Engineer: The target is Hemerythrin-like domain-containing protein: MEQNSWGWSDRLSLSYEPMDETHKEFVELCAALSEDNPATFVARLDALIVHSIAHFEQENQWMAETAFPPAGCHRQEHDAVLEVMQEVRRRVELGEADLATRLAEELPLWFEHHVDTMDNMLARFMASNPERLVDTTADATDAAQIQPA

The starting minibinder is: SAEEFIAKFKKMAAFLLLLLDLLIKDDEDHKESKESRRDLKRLKRMRKRAVKNNNKMFKKYDKYLNQ

Analyst: All structures and effects on binding here are a prediction model's plausible guesses, not measurements.

Engineer: Binder F15 rests against target L109, W110 and H113. Is F15H expected to keep, gain or lose binding?

Analyst: It is expected to gain a great deal, and becomes the parent sequence. Histidine still touches target L109 and W110 and adds a hydrogen bond to E106. This partly polar site may suit a side chain that can both pack and donate a hydrogen bond.

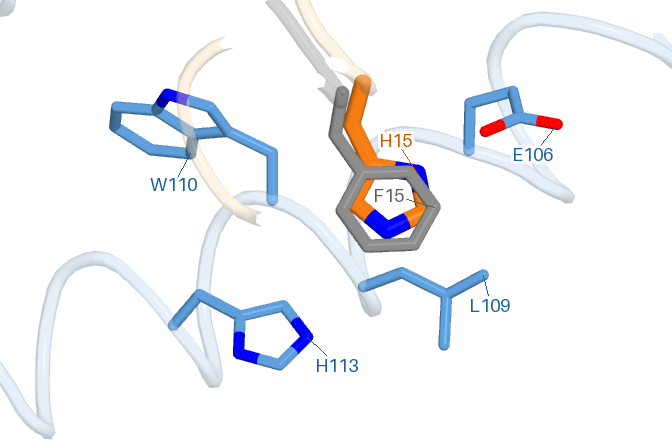
F15H beside target E106, L109, W110 and H113, with the old side chain gray, the new one orange and target residues blue. Here and below, any dashes link polar atoms that lie close in one sampled model; the text follows the consensus of the predictions, so the two can differ.

Engineer: Binder A7 has no stable contact with the target. What is the impact of A7E?

Analyst: Predicted binding is about the same, so alanine stays. Glutamate finds no partner either, which probably explains the indifference.

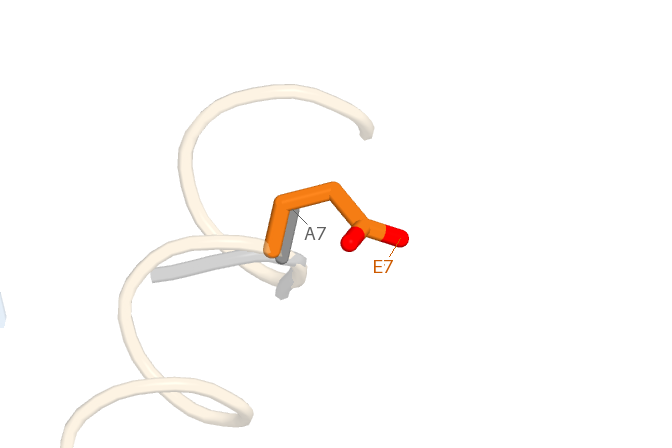
A7E, with no target residue near enough to draw.

Engineer: Binder L65 leans on target M121. Where does L65H land relative to the parent sequence?

Analyst: Below it in predicted binding. Histidine only grazes target M121, probably because a polar ring is a poorer match for methionine's greasy side chain.

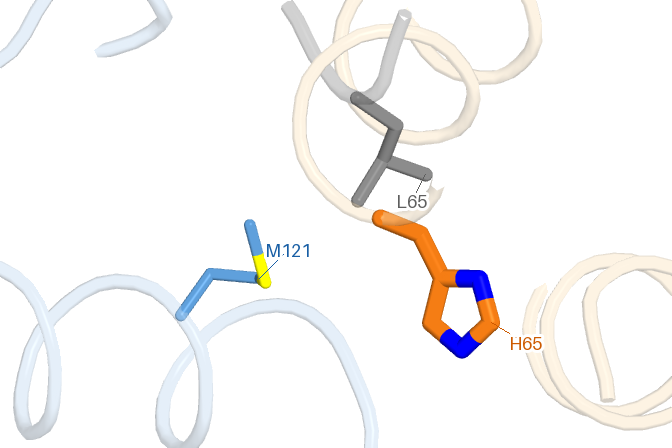
L65H beside target M121.

Engineer: Binder F9 touches target T117 and M118, and binder L43 touches target E87. With F9L and L43F, is binding predicted to drop?

Analyst: No, it is predicted to rise, and both edits enter the parent sequence. Each position keeps its partners, while binder K8 and R42 gain salt bridges to target D116 and E83, respectively. The fit may be better, but neither edit can be credited alone.

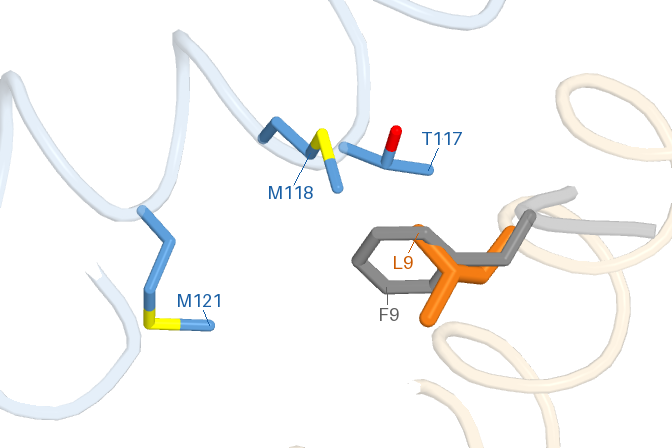
F9L beside target T117, M118 and M121.

Engineer: Binder L19 sits against target V84, E106 and W110, while binder E35 has no lasting partner. Do L19H and E35R weaken or strengthen binding?

Analyst: They greatly weaken predicted binding, and the binder can no longer be placed reliably. Burying polar histidine in a largely hydrophobic patch is a plausible cause, though E35R could contribute.

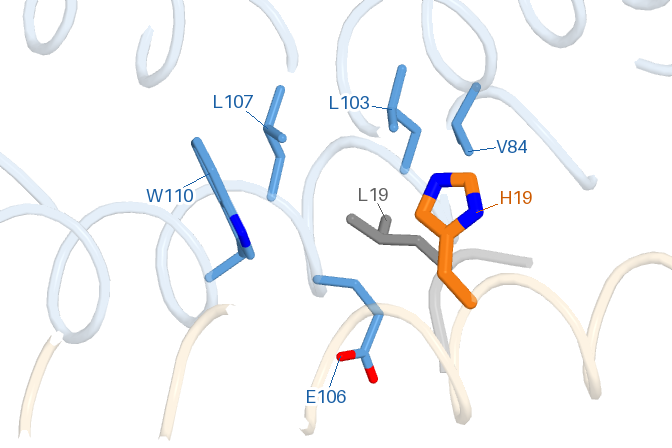
L19H laid onto the parent sequence's pose, near target V84, L103, E106 and W110.

Engineer: Binder H15 now touches target L109, W110 and H113. Binder D26 pairs with target R91, and binder R42 with target E83 and E87. Could H15S, D26N and R42L boost affinity?

Analyst: No, predicted binding falls. Serine touches target W110 and hydrogen-bonds to its backbone, but the other two new residues make no stable contact. Lost salt bridges and reduced packing may both matter.

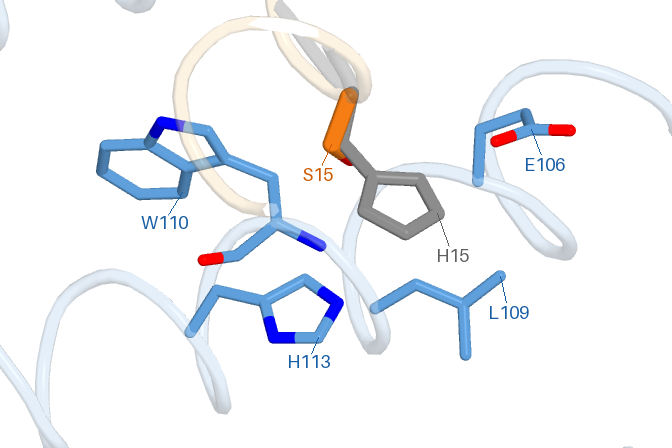
H15S beside target E106, L109, W110 and H113.

Engineer: Binder L23 touches target V84, E87 and R91. Binder E35 is unpaired, and binder D39 pairs with target R90. Should L23Y, E35K and D39Y keep, gain or lose binding?

Analyst: They are expected to keep it, so the parent sequence stands. Binder Y23 shifts to target V88, L99 and R102, hydrogen-bonding to the backbone of L99 and L103. Binder K35 stays free, and binder Y39 meets target R91. The new contacts may merely offset those lost.

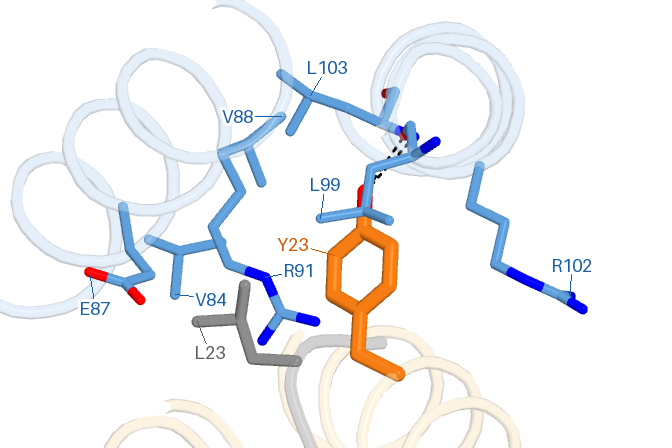
L23Y among target V84, E87, V88, R91, L99, R102 and L103.

Engineer: Binder L18 only brushes target E106. How does L18R affect binding strength?

Analyst: Computed binding hardly changes, so leucine stays. Arginine forms a salt bridge with target E106, but the cost of drawing charges away from water may cancel the benefit.

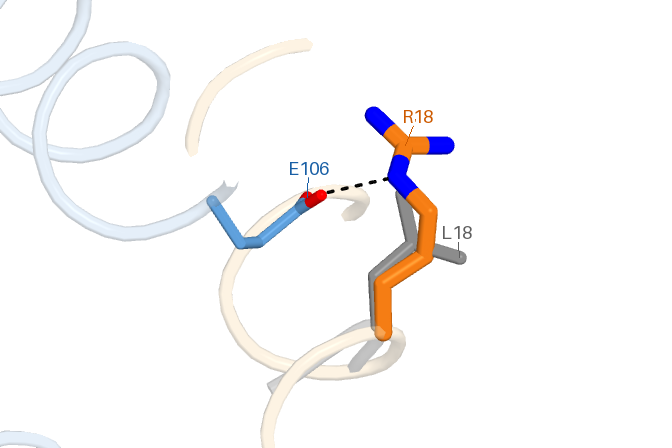
L18R beside target E106.

Engineer: Binder L19 touches target V84, E106 and W110, binder L22 touches target R102, and binder D39 pairs with target R90. Where does a trial of L19F, L22I and D39L land?

Analyst: On par with the parent sequence in the predictions, so it is not kept. Phenylalanine reaches target V84, V88, R102, L103 and E106, isoleucine keeps target R102, and binder position 39 loses its salt bridge. Binder position 19 seems to have room for a larger hydrophobic group.

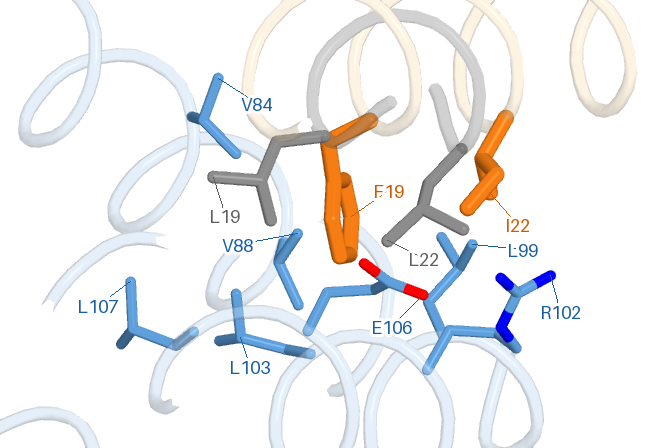
L19F and L22I near target V84, V88, R102, L103 and E106.

Engineer: Binder H15 lies against target L109, W110 and H113, and binder Y61 against target P70 and M118. Assuming H15M and Y61G, is binding predicted to drop?

Analyst: Yes, it is predicted to drop sharply. Methionine keeps histidine's partners, but glycine touches nothing steadily, and binder L9 and L65 lose target M118 and M121, respectively. Replacing a large ring with helix-destabilizing glycine is the likelier cause, though this trial does not isolate it.

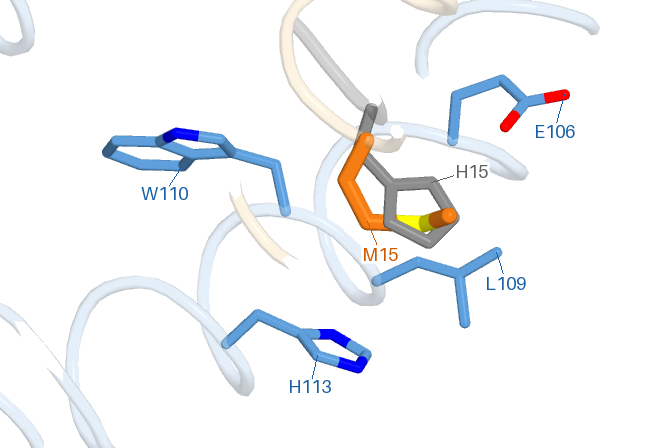
H15M beside target E106, L109, W110 and H113.

Engineer: At that same histidine, does H15N alone weaken or strengthen binding?

Analyst: Neither; modelled binding is steady, and histidine stays. Asparagine touches target L109 and W110 and hydrogen-bonds to E106, H113 and the W110 backbone. A medium-sized polar group apparently serves here without a ring.

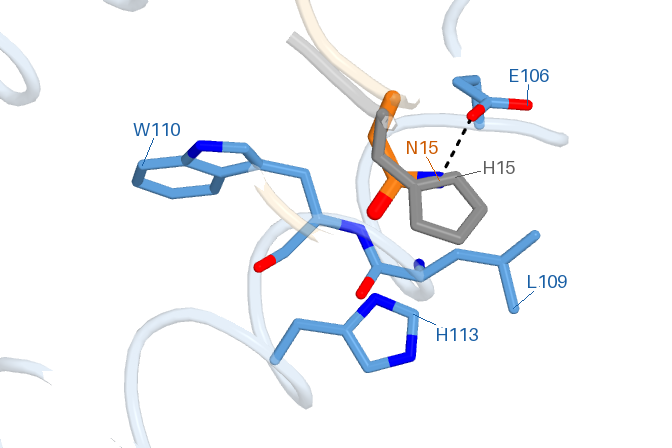
H15N beside target E106, L109, W110 and H113.

Engineer: Binder L18 grazes target E106, binder D27 pairs with target R91, and binder K60 touches target P70 and C73. Could L18M, D27E and K60R boost binding?

Analyst: No, it is predicted to stay level, and none is kept. All three retain their partners, with arginine adding packing and a backbone hydrogen bond at target P69. These conservative edits probably preserve the chemistry that matters.

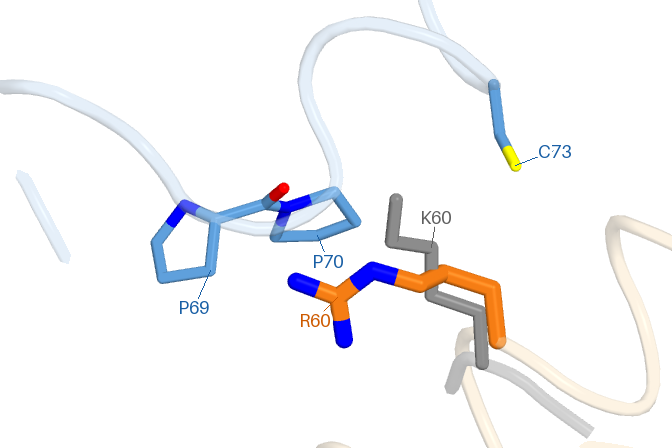
K60R beside target P69, P70 and C73.

Engineer: Binder L19 contacts target V84, E106 and W110, and binder L22 contacts target R102. Would L19I with L22G keep, gain or lose binding?

Analyst: The pair is expected to keep it, leaving the parent sequence unchanged. Isoleucine fits against target V84, L103 and E106, while glycine scarcely reaches L99 and R102. The side chain at binder position 22 appears dispensable.

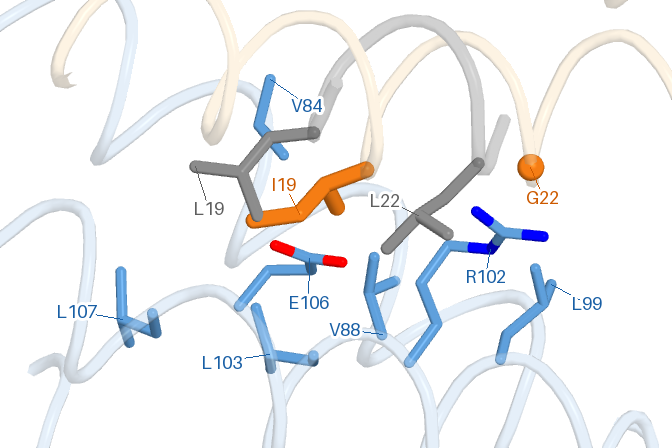
L19I and L22G near target V84, L99, R102, L103 and E106.

Engineer: Binder L23 touches target V84, E87 and R91, with a backbone hydrogen bond to R91. What does L23H do?

Analyst: Predicted binding strength decreases greatly. Histidine gives up those contacts for target V88 and L99. Tyrosine shifts similarly but adds backbone hydrogen bonds, so histidine may be burying polar atoms without compensation.

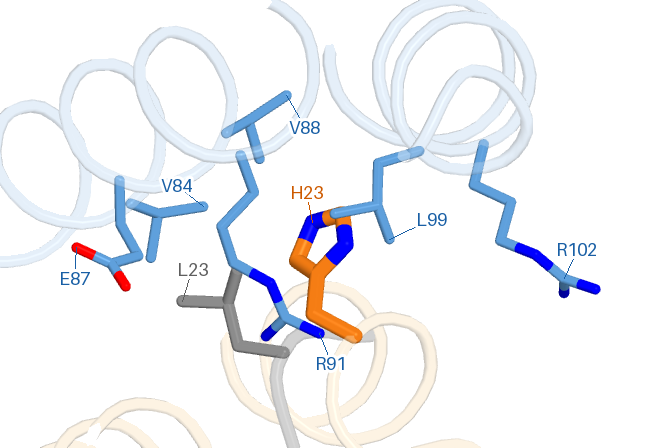
L23H among target V84, E87, V88, R91 and L99.

Engineer: Binder L18 brushes target E106, binder L22 touches target R102, and binder D27 pairs with target R91. Where do L18R, L22G and D27A land together?

Analyst: Above the parent sequence in predicted binding, so all three carry forward. Arginine forms a salt bridge with target E106, glycine and alanine make little contact, and binder L23 trades target R91 for V88 and L99. Smaller side chains may let the helix settle differently. L18R alone is neutral, and no single edit can be credited.

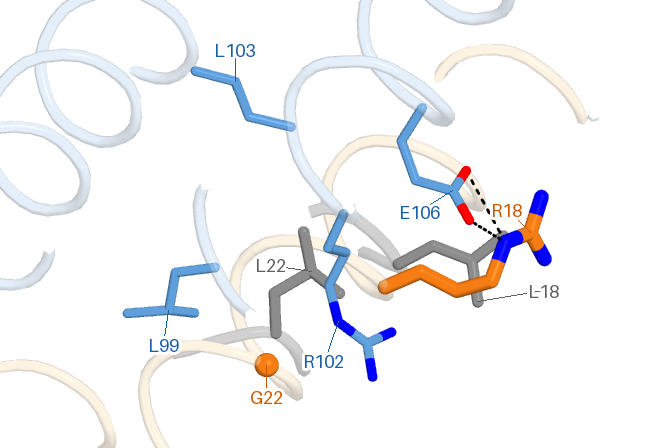
L18R and L22G near target L99, R102, L103 and E106.

Engineer: Binder L65 still rests on target M121. Would L65M lower predicted binding?

Analyst: No, it is predicted to stay level, and leucine remains. Methionine keeps the contact that histidine loosens, suggesting that hydrophobic character matters more here than exact shape.

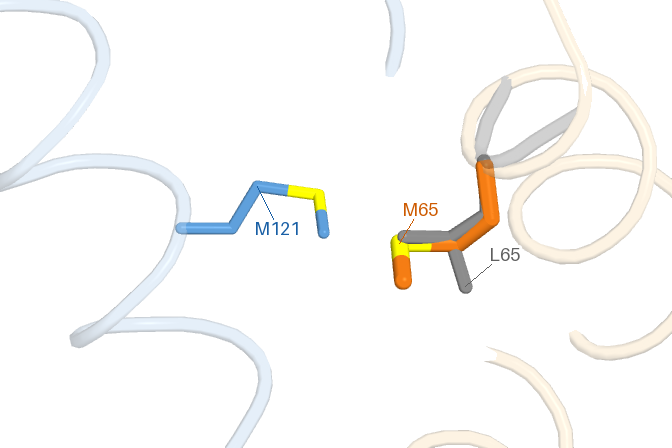
L65M beside target M121.

Engineer: Binder M12 nestles among target E77, W110, H113, H114 and M118. Binder L19 touches target V84, R102, L103 and E106, and binder Y61 touches target P70, M118 and M121. Do M12Y, L19Y and Y61F weaken or strengthen binding?

Analyst: They weaken predicted binding severely, leaving no trustworthy bound arrangement. The tyrosines may crowd their sites or bury unpaired hydroxyls, but there are no contacts to show which edit is responsible.

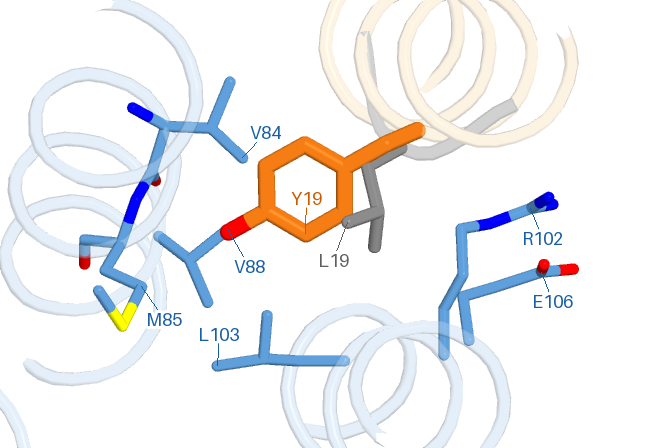
L19Y laid onto the parent sequence's pose, near target V84, V88, R102, L103 and E106.

Engineer: Which design ranks highest overall?

Analyst: The one carrying F9L, F15H, L18R, L22G, D27A and L43F, which has a confidently modelled interface and far better predicted binding than the start: SAEEFIAKLKKMAAHLLRLLDGLIKDAEDHKESKESRRDLKRFKRMRKRAVKNNNKMFKKYDKYLNQ

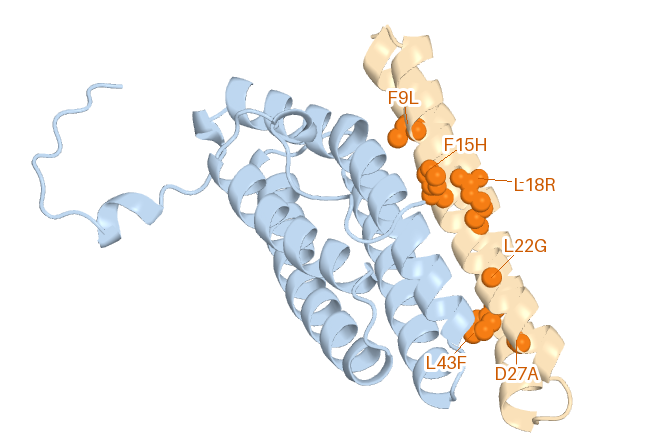
The whole final complex, with the target pale blue, the binder pale orange and side chains that differ from the start as orange spheres.

Engineer: What does this target want from a binder?

Analyst: The predictions favor hydrophobic packing with polar groups at its edges. On the binder's first helix, L9 and M12 meet target M118, while binder L16, L19 and L23 cover the patch around target V84 and V88. Binder position 19 accepts leucine, isoleucine or phenylalanine. Position 15 favors a medium-sized hydrogen-bond donor, histidine or asparagine, near target E106.

On the second helix, the predictions favor keeping binder Y61 against target P70 and M118, and leucine or methionine at binder position 65. Salt bridges line the interface, from binder K8, R18 and R42 to target D116, E106 and E87, respectively, and from binder D26 and D39 to target R91, though an extra bridge need not help.

They disfavor histidine at binder positions 23 and 65. With less certainty, because the edits come in groups, they also disfavor histidine or tyrosine at 19, tyrosine at 12, glycine at 61, and removing several salt bridges at once.